Nanobody design against a Eubacteriales cyclic nucleotide-binding domain-containing protein

The target is a cyclic nucleotide-binding domain-containing protein from Eubacteriales.

Target sequence: MIELPSQLYALGKPKVFSKGTHIYHTQQAVTQCYYIISGIVKVYIDHRNGKRSALDFFNGGDWLGEISIFIHEDTIKENQVLEEVHCLEFDLNMLQEYCNSSSNISFYFATYMANKLLDRSYRMSEYMNYSLAEKLAQFIIRYEKNGIYSISHTDASEYLNVSYRHVLYIIKKFCDQGILKKEKHYRITDYTQLEEYVDCHGSSE

Starting nanobody, numbered sequentially along the chain: QVQLVESGGALVQPGGSLRLSCAASGFTSPPILMRWYRQAPGKEREWVAGMITVQNSISYEDSVKGRFTISRDDARNTVYLQMNSLKPEDTAVYYCNVFSRGEYWGQGTQVTVSS

In silico complex, binder last:
Amino acid sequence: MIELPSQLYALGKPKVFSKGTHIYHTQQAVTQCYYIISGIVKVYIDHRNGKRSALDFFNGGDWLGEISIFIHEDTIKENQVLEEVHCLEFDLNMLQEYCNSSSNISFYFATYMANKLLDRSYRMSEYMNYSLAEKLAQFIIRYEKNGIYSISHTDASEYLNVSYRHVLYIIKKFCDQGILKKEKHYRITDYTQLEEYVDCHGSSE
Amino acid sequence: QVQLVESGGALVQPGGSLRLSCAASGFTSPPILMRWYRQAPGKEREWVAGMITVQNSISYEDSVKGRFTISRDDARNTVYLQMNSLKPEDTAVYYCNVFSRGEYWGQGTQVTVSS
Repeated sequence: MIELPSQLYALGKPKVFSKGTHIYHTQQAVTQCYYIISGIVKVYIDHRNGKRSALDFFNGGDWLGEISIFIHEDTIKENQVLEEVHCLEFDLNMLQEYCNSSSNISFYFATYMANKLLDRSYRMSEYMNYSLAEKLAQFIIRYEKNGIYSISHTDASEYLNVSYRHVLYIIKKFCDQGILKKEKHYRITDYTQLEEYVDCHGSSE
Repeated sequence: QVQLVESGGALVQPGGSLRLSCAASGFTSPPILMRWYRQAPGKEREWVAGMITVQNSISYEDSVKGRFTISRDDARNTVYLQMNSLKPEDTAVYYCNVFSRGEYWGQGTQVTVSS
């Protein structure tokens, strides 16, 4: 996780978004950027055939709206808060001014965006080569919090671009193998077995 | 109700040290962002130090880096600002700022650095 520059600590206005709400509305240009402290936001596309694909899930250390600092975005992707978000809010014009006047802030965003691009590129390449069990194991490890996996099967199916039934089948398989235990959410009960599904890459978090 | 109580402000000689405390009470959720600000007479309030607890992230304004240390007592919901090598320029009212589900400010504590 890249350390947030001190100027952004100083200027960020704290804000909370409740589960189920939207941070951006589709009809308006980006005028605010958000640095997520905690919580989860799904960014997605609704296709004409009625299916939904998740483009990414963002959590602590991630930004929303940061692309607009550098280039104009004609279309804002849909978003939804999956877990209550605590964040710092920033005016877009202010961030643009800081990026123009401070090489440290520009380099911070360049590094953040480079890492995000690299991660997305690896995920695309790996998904062509992995079974659903491997993909779901990667997804659980990526989005678990203190041993608890709380992403809905619907959201997981949208992210993995697979049917809801396939997600259910693999979740049941992981429960039967003693990898997960169903409680209010799913508890990871065997990290070693779960990681064996993903140990083709050795990528760090 | 939520309350923030700063303490520890005093008159001190240049080169001296002080520790400011900000005791937080009445929160229904643990604080997640804790910041110190200061305001000198006739000047705008300026940020001094900050901590994001869930990320274990700490940052300082350049003029205090290496001299000031922000810290937290996990058991007491108390934030500290240890101020060493104090200079006359550090003279100000120091404010605690805490974010949990809302943003809260303390009343301020006066620090005066003078010979």

Every structure and binding outcome described here is computed rather than measured.

For the I58→Y mutant, in CDR2, predicted affinity holds steady. The binder's I58 only grazes target E3 and Y9, and the larger tyrosine just grazes Y9. Elsewhere, binder I32 gains contact with target I37, while binder Y37 loses its hydrogen bond to the backbone of target A10. The starting design remains the reference.

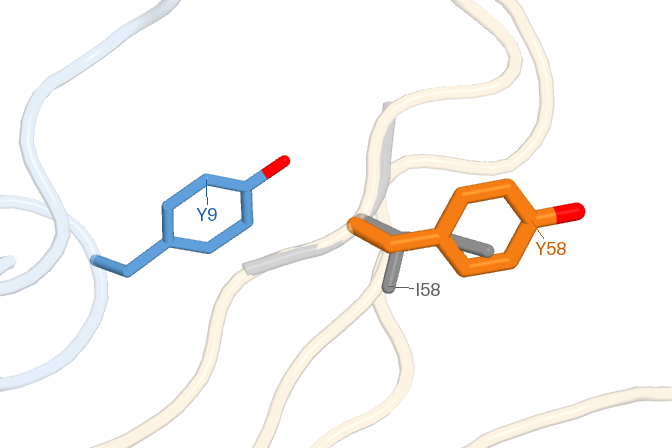
I58→Y beside target Y9, with the old side chain gray, the new one orange and target residues blue. These views use one predicted model apiece and draw its polar contacts as dashes; the text goes by what most predictions agree on, which may be fewer bonds.

The next mutant combines M34→V in CDR1, Q55→L in CDR2 and R101→E in CDR3, and predicted binding worsens sharply. The mutant has no reliable placement on the target. In the reference, binder M34 makes no lasting contact, Q55 lies against target M1 and hydrogen-bonds to target Y35 and the I37 backbone, and R101 forms a salt bridge with target E84. Facing E84 with another acid is a plausible cause, though the changes are not separated here. All are dropped.

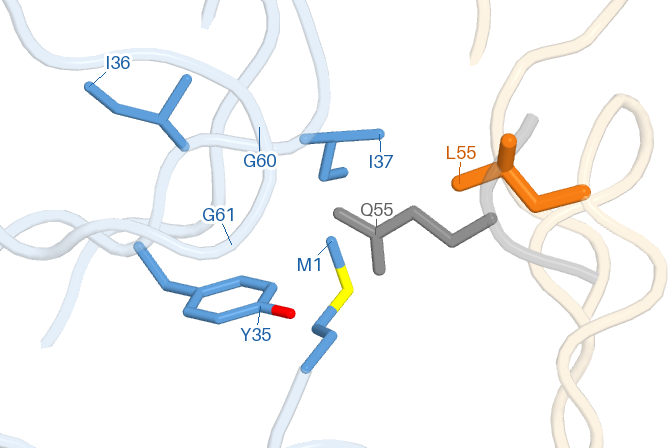
Q55→L overlaid on the reference pose, near target M1, Y35, I37 and G60.

With R35→K in CDR1, engagement with the target likely fades. The binder's arginine hydrogen-bonds to the backbone of target Y9 and G12, whereas the lysine mutant settles into no dependable pose. Lysine keeps the charge, so the site probably needs arginine's reach and its broad guanidinium group, which can bridge backbone carbonyls. R35 stays.

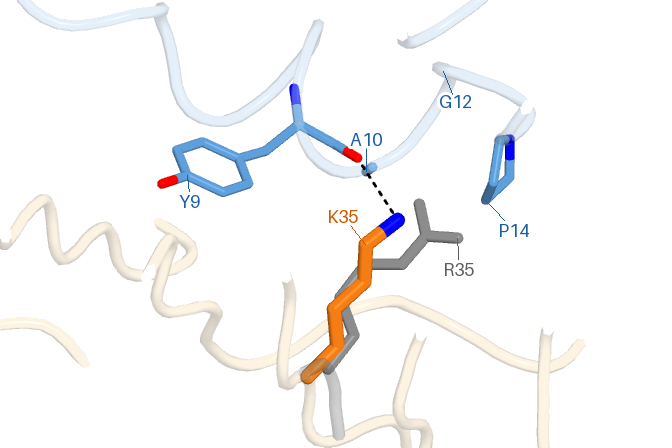
R35→K near target Y9, A10, G12 and P14.

The binder with Q55→L alone keeps its predicted affinity. Leucine gives up the hydrogen bonds to target Y35 and I37 and rests against M1, Y35 and G60 instead. Binder I32 and R35 also pick up contacts with target I37 and P14, respectively. Nonpolar contact appears to replace the polar bonds about evenly, so this change alone does not account for the earlier loss. The reference keeps Q55.

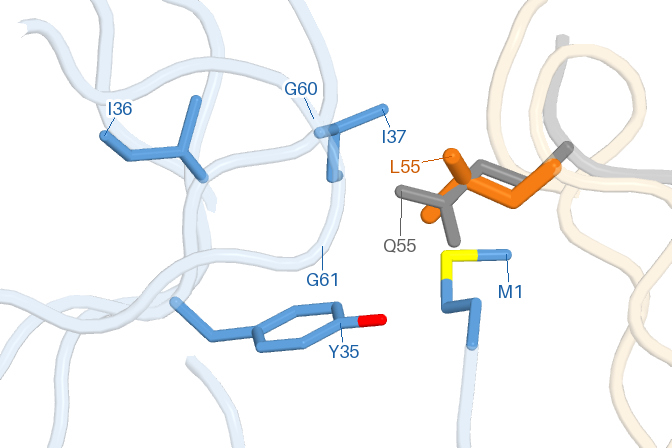
Q55→L among target M1, Y35, I37 and G60.

For the mutant with L33→A in CDR1 and G50→R and I52→E in CDR2, predicted affinity falls steeply. In the reference, binder L33 and I52 lie against target Y9 and G50 brushes it; the mutant has no convincing pose. Shrinking one nonpolar neighbor of that ring while bringing in charged ones probably spoils its surroundings, but no single change can be blamed. None is kept.

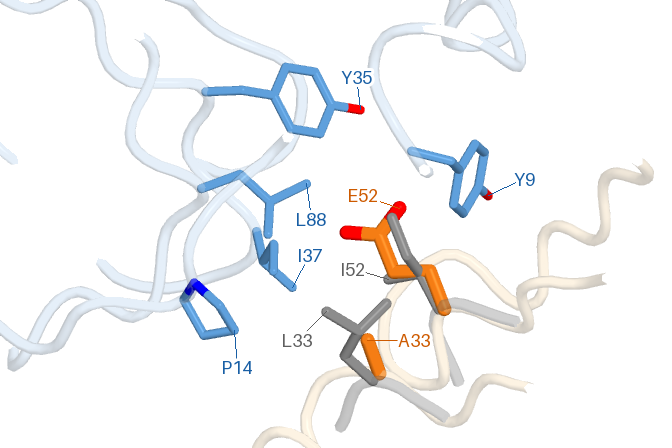
I52→E and L33→A overlaid on the reference pose, near target Y9, P14, Y35 and I37.

Next is E103→W in CDR3, and modelled binding is much worse. The binder's glutamate sits against target P14, and with tryptophan no trustworthy complex emerges. An aromatic ring can stack well on proline, but this one may be too bulky or may disturb the loop. E103 is retained.

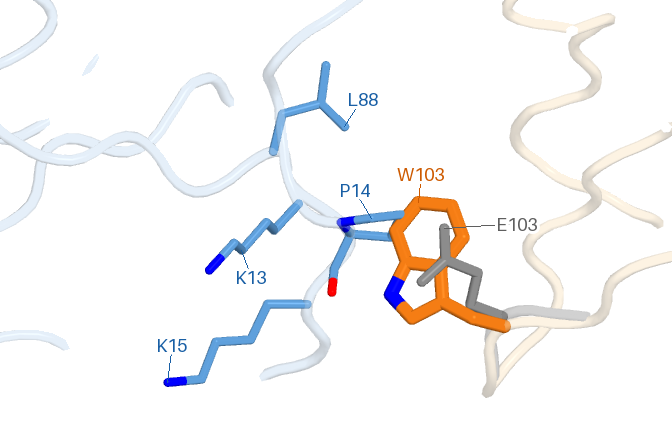
E103→W overlaid on the reference pose, near target K13, P14, K15 and L88.

With V54→P, Q55→L and S57→Q together in CDR2, engagement likely intensifies by a large margin. Binder V54 only skims target I37, whereas proline sits firmly against it. L55 covers target M1, Y35, G60 and G61. Binder S57 hydrogen-bonds to target Y9, while the longer glutamine reaches E3 and hydrogen-bonds to the L4 backbone and Y35. Proline may also stiffen the loop. Since Q55→L is neutral alone, the gain probably involves the other changes, separately or in combination with it. This mutant becomes the reference.

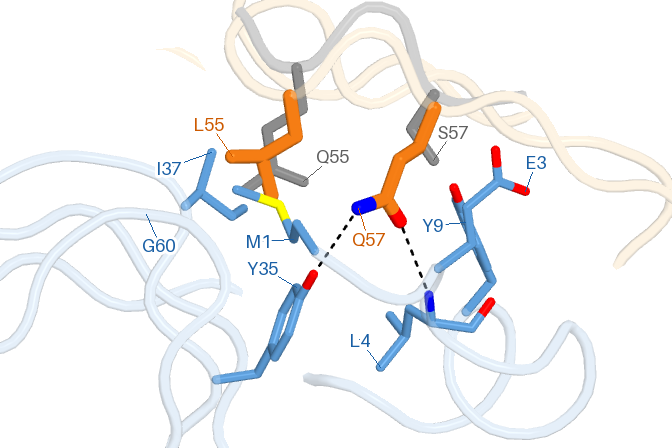
Q55→L and S57→Q among target M1, E3, L4, Y9, Y35, I37 and G60.

The I52→L mutant of this reference loses predicted affinity. Both side chains contact target Y9 and I37, and binder P54 even adds a contact with target S38. The contacts do not explain the decline, and the reference keeps I52.

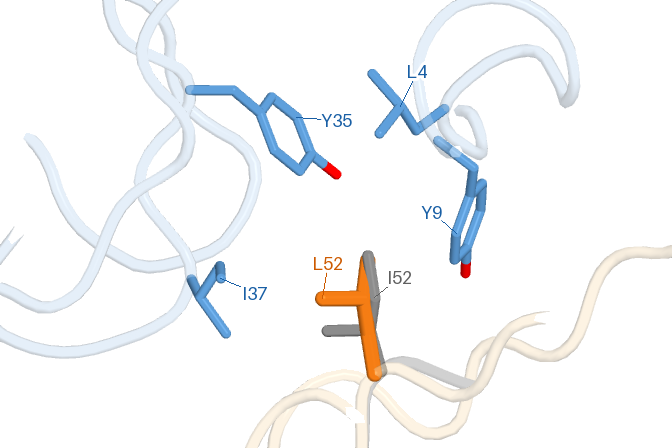
I52→L near target L4, Y9, Y35 and I37.

For the G102→D mutant, in CDR3, predicted affinity improves. Neither residue makes a lasting contact with the target, so the effect is presumably indirect; replacing a flexible glycine could steady the loop that carries binder F99, R101 and E103. D102 joins the reference.

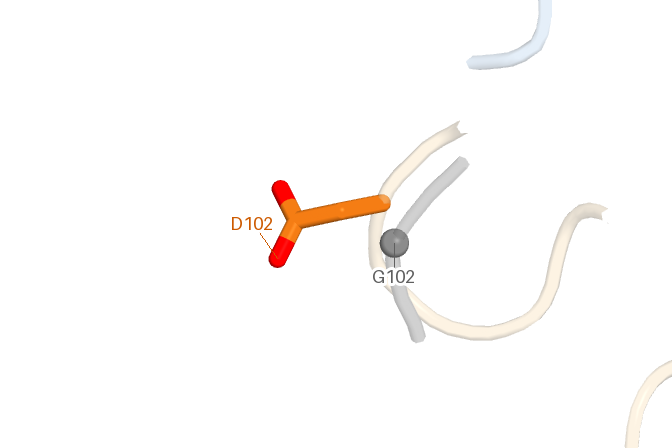
G102→D, with no target residue close enough to draw.

The next mutant carries M34→I in CDR1 with T53→V and N56→G in CDR2, and predicted binding holds. None of these positions contacts the target consistently, before or after. Binder P54 gains target S38, while hydrogen bonds are lost from binder Y37 to the target A10 backbone and from binder Q57 to target Y35. The reference is unchanged.

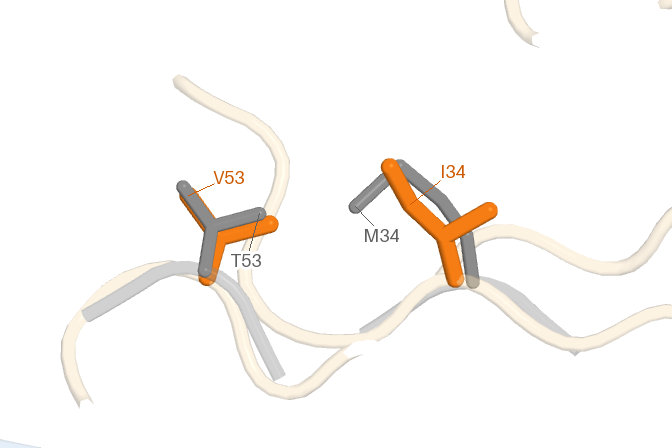
M34→I and T53→V, with no target residue close enough to draw.

With L55→I in CDR2 and S100→A and R101→V in CDR3, engagement likely fades severely. Binder I55 meets target M1, Y35 and G60 just as leucine does, and A100 keeps the backbone hydrogen bond to target H86. Valine, however, cannot form the salt bridge to target E84 and only brushes V16 and H86. Binder residues 50 to 52 gain backbone hydrogen bonds to target Y9, and binder S59 loses target S6. The missing salt bridge is the likeliest cause, though it is not isolated. The changes are discarded.

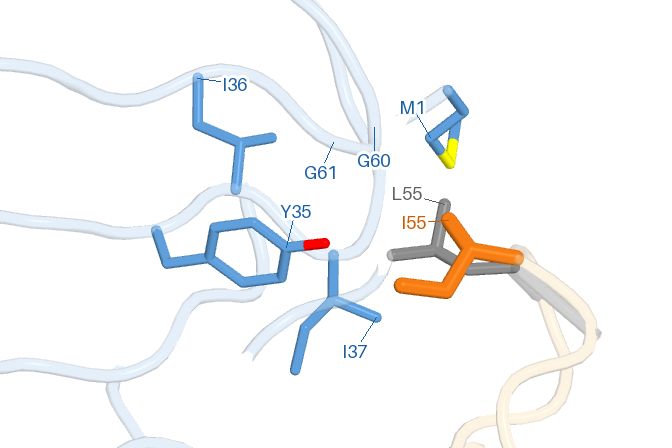
L55→I among target M1, Y35, I37 and G60.

The mutant with P54→V and Q57→N in CDR2 and R101→E in CDR3 loses much of its predicted affinity. Binder V54 still touches target I37, but the shorter N57 bonds only to target Y9, giving up E3, L4 and Y35. E101 loses the salt bridge to target E84 and merely skims V16 and H86. Binder L33 gains target Y9, and contact with target I37 is gained by binder F99 and lost by I52. Every mutant lacking R101 fares far worse, which suggests that the charge pair matters, although each carries other changes too. The reference stands.

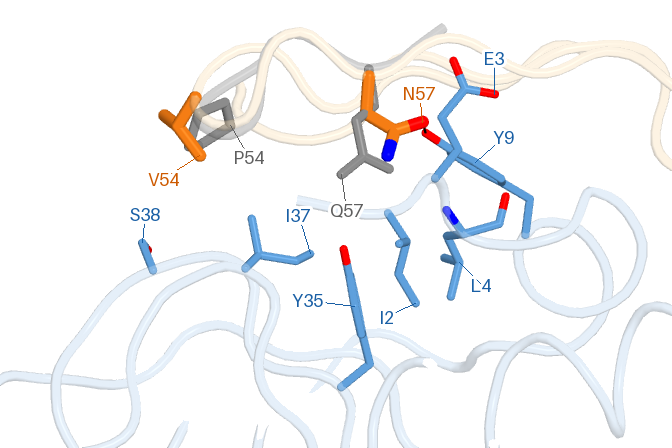
Q57→N and P54→V near target E3, L4, Y9, Y35 and I37.

For the mutant combining M34→I, I52→L and T53→V, predicted affinity improves. Binder L52 keeps target Y9 and I37 and now also reaches L4, while I34 and V53 stay out of contact. As in the earlier mutant with I34 and V53, binder P54 gains target S38, and binder Y37 and Q57 lose their bonds to target A10 and Y35. Leucine at 52 is unfavorable alone, so its value appears to depend on context: I34, V53 or the D102 acquired since may help seat it against L4. This mutant becomes the reference.

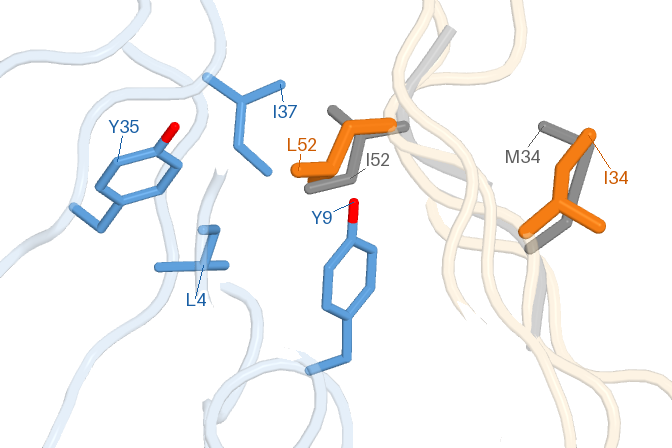
I52→L and M34→I, with target L4, Y9, Y35 and I37.

Next comes S100→R in CDR3, and computed binding stays about level. Both residues hydrogen-bond to target H86 through the binder's backbone, which probably explains why such different side chains serve equally well. The reference keeps S100.

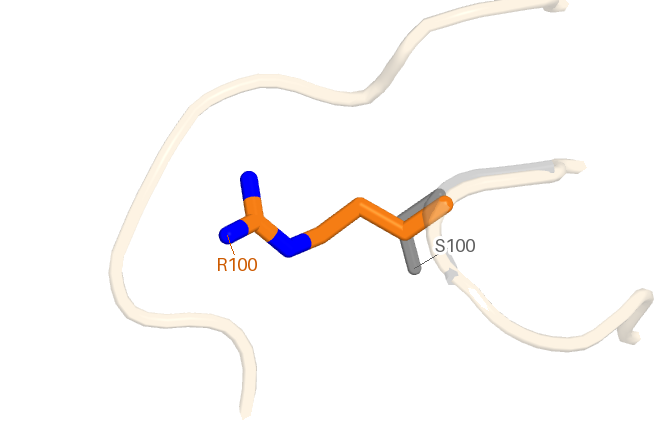
S100→R, with no target residue close enough to draw.

With G50→D and I58→M in CDR2 and F99→N in CDR3, engagement likely drops sharply. Binder G50 and I58 only graze target Y9, but F99 spans target P14, K15, V16 and H86, and the mutant has no credible pose. A small polar asparagine probably cannot cover that strand surface as the ring does, and aspartate may crowd Y9. The causes are not separated, and none of the changes is kept.

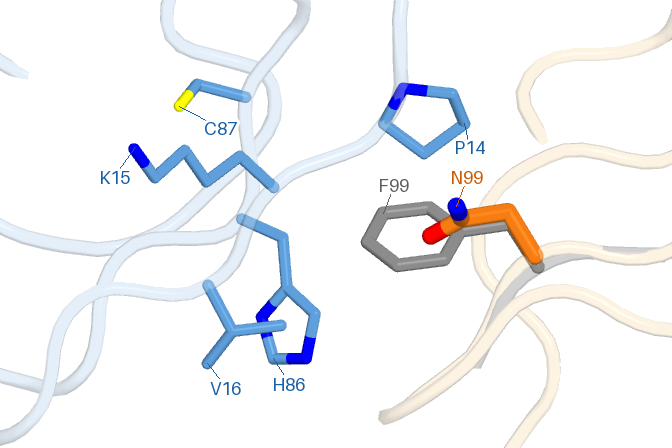
F99→N overlaid on the reference pose, near target P14, K15, V16 and H86.

The best design is therefore the standing reference, with M34→I, I52→L, T53→V, V54→P, Q55→L, S57→Q and G102→D. Its interface is modelled with confidence, and it is predicted to bind far better than the starting design.

Final sequence: QVQLVESGGALVQPGGSLRLSCAASGFTSPPILIRWYRQAPGKEREWVAGMLVPLNQISYEDSVKGRFTISRDDARNTVYLQMNSLKPEDTAVYYCNVFSRDEYWGQGTQVTVSS

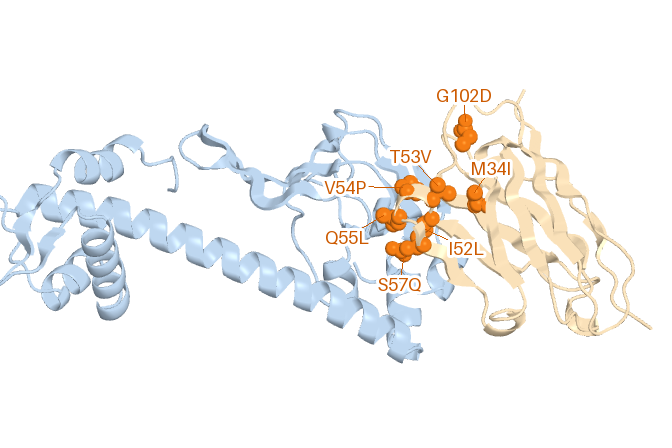
The final complex, with the target pale blue, the binder pale orange and side chains that differ from the start as orange spheres.

The predictions favor a binder that surrounds target Y9 with uncharged side chains, here W47, L52 and S59, and uses arginine at 35 to bond to the target backbone at Y9 and G12. In CDR2, they favor P54 against target I37 and S38, L55 over target M1, Y35 and G60, and a glutamine at 57 long enough to reach the target L4 backbone. Leucine at 52 is favored only in the company of I34, V53 and D102.

On the target's strands, the favored arrangement is binder I32 against I37 and H86, the aromatic F99 across P14 to V16 and H86, R101 paired with E84, and E103 beside P14. Aspartate at binder position 102 helps without direct contact, while 58 tolerates tyrosine and 100 tolerates arginine. The predictions argue against lysine at 35 and tryptophan at 103 and, on the weaker evidence of combined changes, against losing R101 or F99 or placing charges at 50 and 52 beside target Y9.